# Fitting a minibinder to a helical patch of mixed chemistry

A protein surface that mixes greasy and charged side chains asks two things of a binder. Nonpolar patches need partners of the right shape, while any charge that gets covered needs something to replace the water it loses. The target here, antibiotic biosynthesis monooxygenase from a Rhodospirillales bacterium, posed that problem on a set of helices where leucine, isoleucine and alanine lay beside aspartate, glutamate and lysine.

Target sequence: MAKFVVVVLFKAKPGHLEEIRSLMMANAEISVAEEENCYQFDVVRRQDDENAFIFYETYKDLASFEYHLTTDHSIAFNAKLKEMGDKTERIPMRCEMISG

Starting 68-residue minibinder: QPSPFAGIKEDISDETRQEIIEQLEDFLENLTLAPAVRARLEELAEALKAGENFFAVLRRMGSFRSIN

Here is the predicted structure of the unmutated complex.
């Protein structure tokens, strides 16, 4: 049962989405496929901006999210974002699941 | 074992490399890590300090992962 949730607001500047798209999608897909305690990692694109996304991530607990941060797919995505600098914006929000 | 990083040939800048090393060292110092995870992060940090291409290191290290 997921008790820890992360919501990420993510945006790439126009013309820079393709630089990150493959790692963005790999991070989401591999997290669910390979992390026992990552239950959901949805990448949704905003209807009002083709370069703006929301990640909806659910984990068993905080420790499971911290494990996610140490995985190759998470580290690779983060490293590429650091390299891209101000070409992307990311606002993570750590949340508690209160429904369900 | 497929590598999710296949085809990524470019390396990260020296600035980004240093930032990732610092992040890995922060994880090693501040998180409670299973021994295998700790060893893997230490290996990655040391390879990056040695100047290896970041994605090449991940491809090499990714060969240890099982696919369910």
């Amino acid at each position: 049962m997921a008790k820890f949730v992360v919501v990420v607001l993510f945006k790439a500047k126009p013309g820079h989405l393709e630089e990150i798209r493959s790692l963005m999608m790999a991070n989401a897909e591999i997290s669910v496929a390979e992390e026992e305690n990552c239950y959901q990692f949805d990448v949704v694109r905003r209807q009002d901006d083709e370069n703006a996304f929301i990640f909806y991530e659910t984990y068993k607990d905080l420790a499971s999210f911290e494990y996610h941060l140490t995985t190759d797919h998470s580290i690779a995505f983060n490293a590429k974002l650091k390299e891209m600098g101000d070409k992307t914006e990311r606002i993570p929000m750590r949340c508690e699941m209160i429904s369900g | 074992q497929p590598s999710p990083f296949a085809g990524i040939k470019e390396d990260i800048s020296d600035e980004t490399r240093q930032e990732i090393i610092e992040q890995l060292e922060d994880f090693l110092e501040n998180l409670t890590l299973a021994p295998a995870v700790r060893a893997r992060l230490e290996e990655l940090a040391e390879a990056l300090k040695a100047g290896e291409n970041f994605f090449a290191v991940l491809r090499r290290m990714g060969s240890f992962r099982s696919i369910n």

Each round made one change to the best design so far, the incumbent. All structures and binding effects here are computed estimates that would need confirming by experiment.

## Round 1: R40E

With R40E, the binder's predicted hold on the target loosened sharply. R40, on the binder's second helix, had formed a salt bridge with the target's D72. The glutamate variant could not be placed reliably, plausibly because it put a negative charge opposite another negative charge. The starting design stayed.

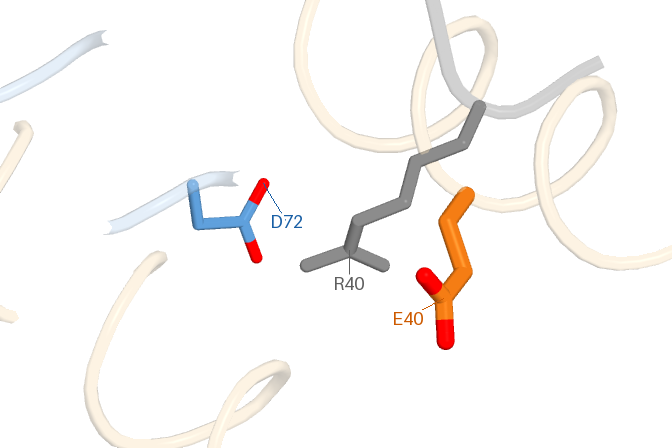
R40E beside the target's D72, with the old side chain gray, the new one orange and target residues blue. These views use one predicted model apiece and draw its polar contacts as dashes; the text counts only contacts that most of the models share.

## Round 2: F5V

For F5V, the predicted call was much weaker binding. F5, in the binder's opening loop, had rested against the target's L23, D72 and A76. Valine is also hydrophobic but probably too short to span that surface. No dependable binding arrangement emerged, and phenylalanine was kept.

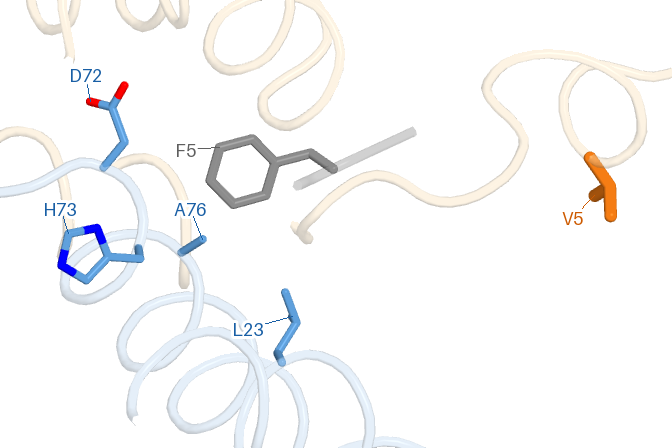
F5V laid onto the earlier pose, with target residues L23, D72, H73 and A76.

## Round 3: L31H

Variant L31H showed a large loss in computed affinity. L31, in the loop after the binder's first helix, had leaned on the target's E66. A polar ring might seem a natural neighbour for glutamate, but the variant's position became uncertain. Leucine may have suited the nonpolar stem of E66 better, and it stayed.

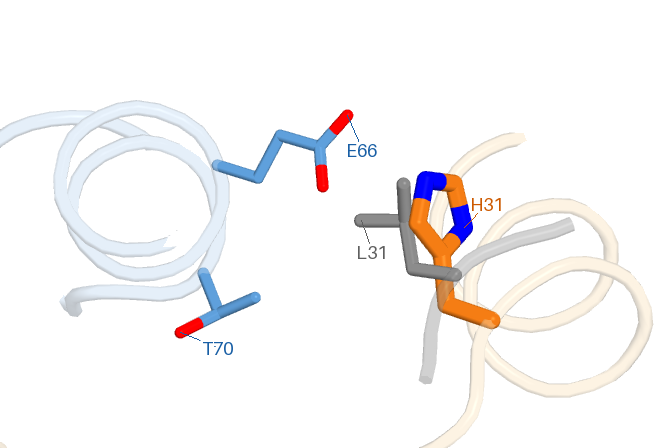
L31H near the target's E66 and T70.

## Round 4: F55V

The F55V variant was expected to bind far less tightly than the incumbent. From the binder's third helix, F55 had reached the target's L23. With valine, the complex could not be modelled with confidence. Lost hydrophobic reach was a likely cause, although valine also suits helices poorly. The change was dropped.

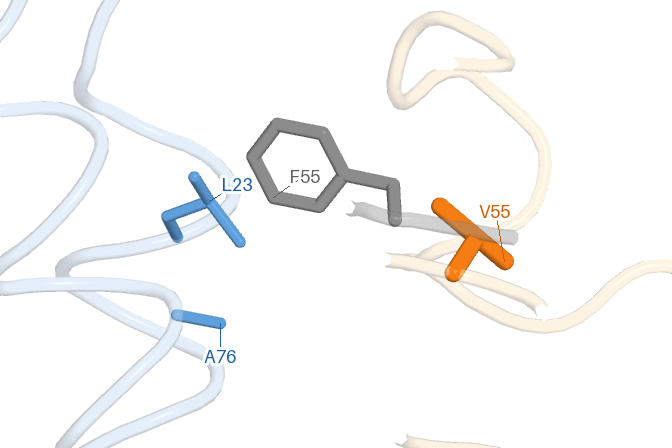
F55V with the target's L23 and A76.

## Round 5: I8A

Against the incumbent, I8A lost on predicted affinity. I8, in the binder's opening loop, had been another partner of the target's L23. Alanine's lone methyl group presumably left that leucine less covered, and the variant had no well-defined placement. The starting design remained the incumbent.

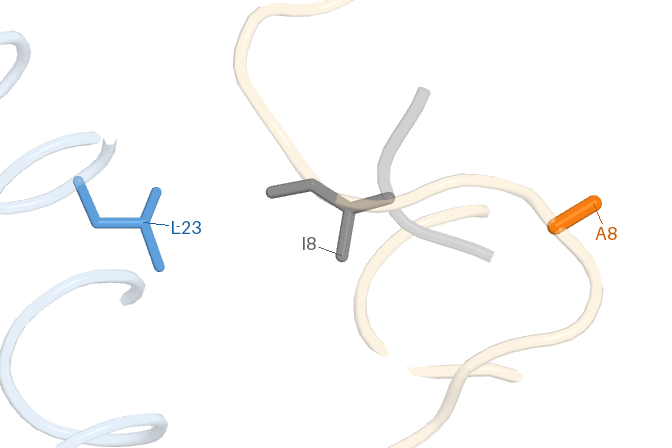
I8A laid onto the earlier pose, beside the target's L23.

## Round 6: F54L

With F54L, the modelled hold on the target tightened. F54, on the binder's third helix, had touched the target's I75, A76 and A79, whereas leucine only grazed A79. Elsewhere, however, the binder's F55 gained contact with A76, and its R40 added a hydrogen bond to the backbone of the target's T70. Removing the ring may have let the neighbours settle more comfortably. F54L became the incumbent.

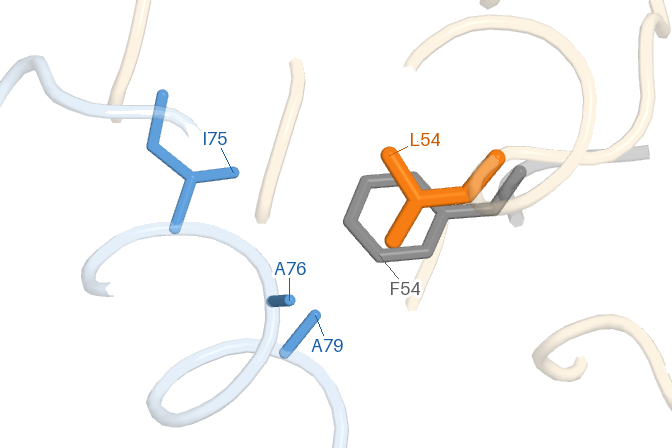
F54L facing the target's I75, A76 and A79.

## Round 7: I12M

The prediction for I12M was reduced binding. In the loop before the binder's first helix, both side chains merely brushed the target's A79 and E83. The differences lay elsewhere: the binder's L54 gained the target's I75, but I20 lost K82, L58 lost A76, and R40 lost its bond to T70. Flexible methionine may have supported the surrounding packing less well. Isoleucine stayed.

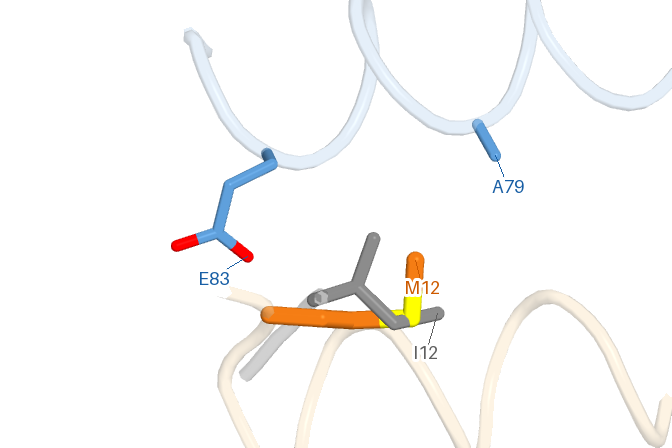
I12M near the target's A79 and E83.

## Round 8: L31H

Variant L31H, now made on the F54L incumbent, again showed a large predicted loss in affinity. The binder's leucine had still lain against the target's E66, and histidine again left the complex unresolved. Two backgrounds giving the same answer suggested a local preference for leucine, which was retained.

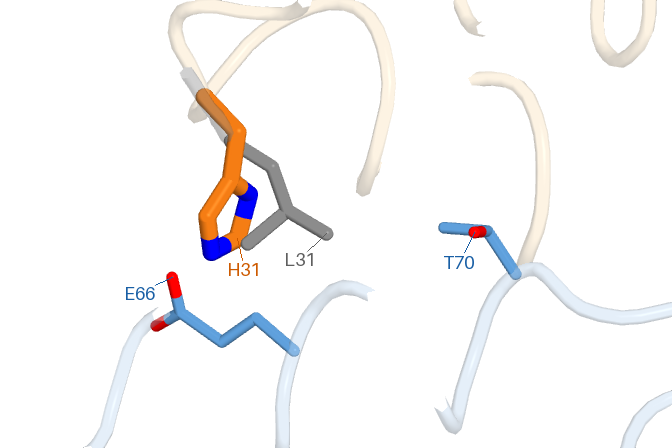
L31H laid onto the earlier pose, with the target's E66 and T70.

## Round 9: R40N

The R40N variant was predicted to bind much more weakly than the incumbent. The binder's arginine had engaged both D72 and the T70 backbone on the target. Asparagine made no lasting contact, and the binder shifted. Since this change introduced no repelling charge, arginine's length and positive charge seemed valuable in themselves. R40 stayed.

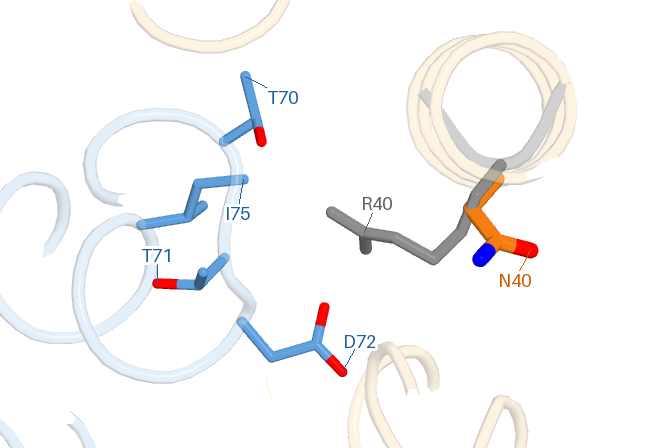
R40N with the target's T70, T71, D72 and I75.

## Round 10: V37F

Against the incumbent, V37F lost heavily on computed affinity. V37, on the binder's second helix, had sat against the target's Y67. Two aromatic rings can pair well, but only given room, and phenylalanine probably crowded a spot that fitted valine. No trustworthy placement was found, and the change was discarded.

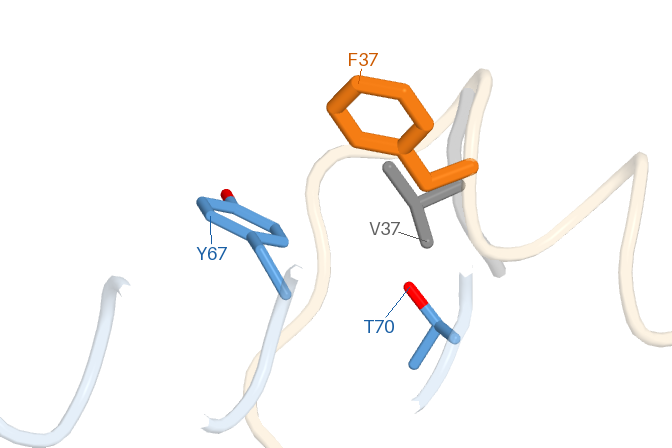
V37F beside the target's Y67 and T70.

## Round 11: R40Y

With R40Y, the predicted hold slackened greatly. Tyrosine only skimmed the target's D72, replacing neither the salt bridge nor the bond to T70. Acidic, small polar and aromatic replacements had now all fared badly at this binder position, pointing to a need for a long, positively charged side chain. The incumbent stood.

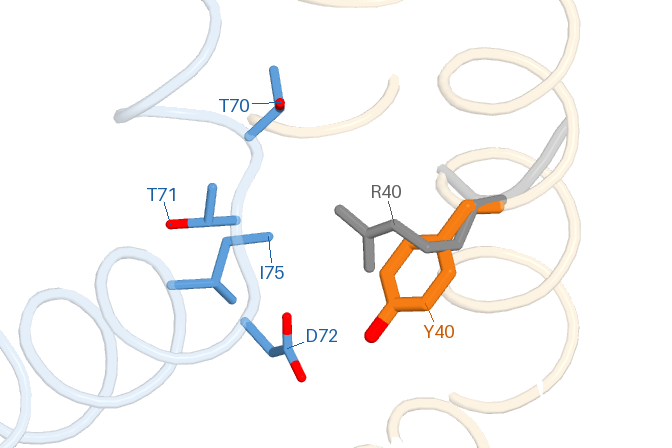
R40Y with the target's T70, T71, D72 and I75.

## Round 12: F64Q

For F64Q, the predicted call was essentially no effect on binding. Neither side chain, in the binder's closing loop, kept in touch with the target. The binder's R40 lost its hydrogen bond to the target's T70 without evident cost, hinting that this bond was optional. The incumbent was kept.

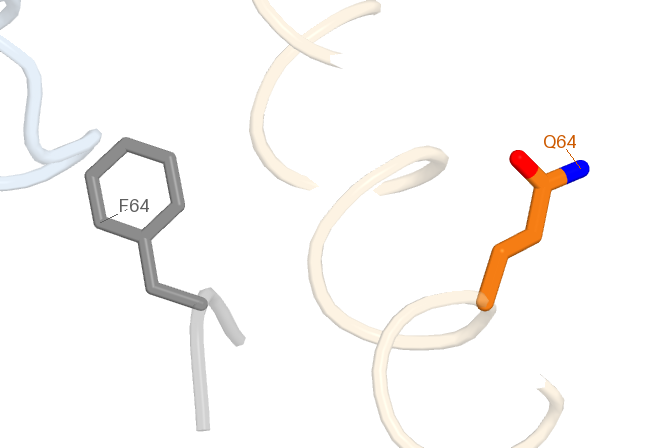
F64Q, with the old binder laid onto the new pose and no target residue close enough to draw.

## Round 13: F64W

Variant F64W showed a steep fall in modelled affinity. Unlike phenylalanine, tryptophan reached the target's D72. But the binder moved, losing the hydrogen bonds from its Q23 to the target's N78 and from its R40 to T70. A position that had tolerated glutamine apparently could not take a larger ring without disturbing the interface. F64 stayed.

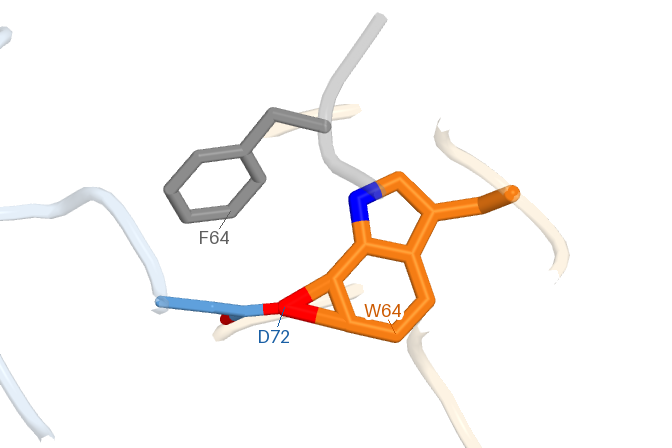
F64W and the target's D72, with the old binder laid onto the new pose.

## Round 14: R65L

The R65L variant was expected to bind about as well as the incumbent. R65, in the binder's closing loop, had bridged to the target's E34 and D72 in the starting design, but by now only grazed E34. Leucine made no persistent contact, and the R40 bond to T70 again disappeared. There was seemingly little to lose here, and the incumbent remained.

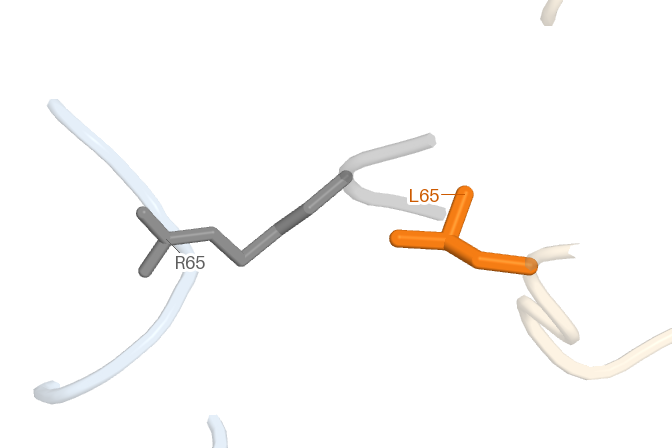
R65L, with the old binder laid onto the new pose and no target residue within drawing range.

## Round 15: L54V

Against the incumbent, L54V came out behind on predicted affinity. Valine gave up leucine's light touch on the target's A79, although the binder's P4 gained contact with A26 and its L58 with I75. Leucine had now beaten both a larger and a smaller side chain, suggesting a preferred size, though its better fit to helices may also have counted. L54 stayed.

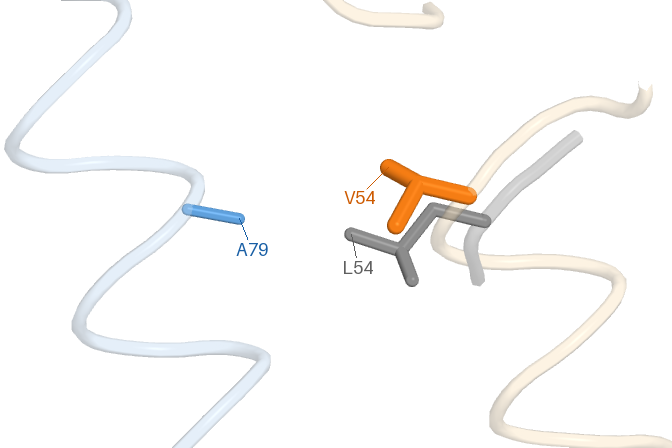
L54V opposite the target's A79.

## Round 16: I20V

With I20V, the computed hold on the target tightened. I20, on the binder's first helix, had touched the target's A79 and K82. Valine kept only A79, and the R40 bond to T70 was lost too. These contacts did not explain the gain, though a slightly smaller side chain may have eased the fit. I20V was carried forward.

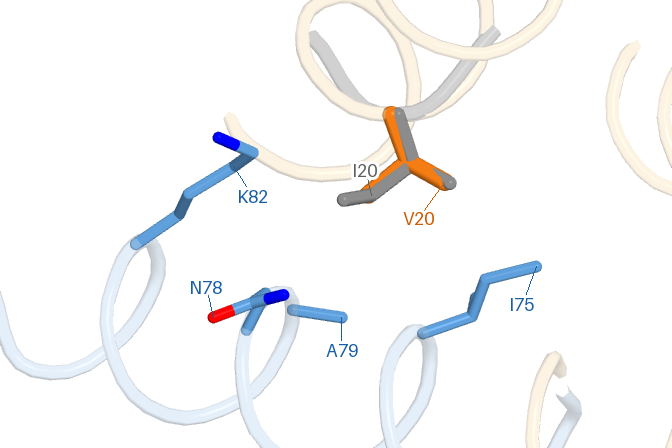
I20V among the target's I75, N78, A79 and K82.

## What this target wants from a binder

The best design carried I20V/F54L. It was predicted to bind far better than the start, with a confidently modelled interface.

Final sequence: QPSPFAGIKEDISDETRQEVIEQLEDFLENLTLAPAVRARLEELAEALKAGENLFAVLRRMGSFRSIN

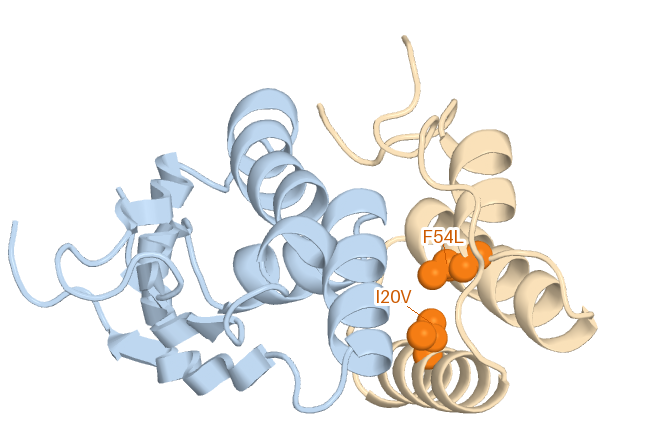
The final complex, with the target pale blue, the binder pale orange and the side chains changed from the start as orange spheres.

The predictions favored a binder with R40 paired to the target's D72, surrounded by well-fitted hydrophobic side chains. F5 and I8 covered the target's L23, and F5 and F55 met its A76, with all three preferring their original bulk to the smaller replacements tried. The binder's L31 suited E66, and its compact V37 suited Y67. Near the target's A79, modest trimming was favored, to valine at binder position 20 and leucine at 54, with isoleucine kept at 12.

Other contacts were present but untested, including hydrogen bonds from the binder's S13 and T16 to the target's E83, and packing by its P4, F27, L41, L44 and L58. The binder's R65 bridged to E34 in the final model, yet had earlier been replaceable.

The predictions argued against removing the positive charge at binder position 40, putting histidine at 31 or methionine at 12, shrinking 54 to valine, and adding bulk at 37 or 64. On this surface, they favored side chains that fitted over those that simply touched more of the target.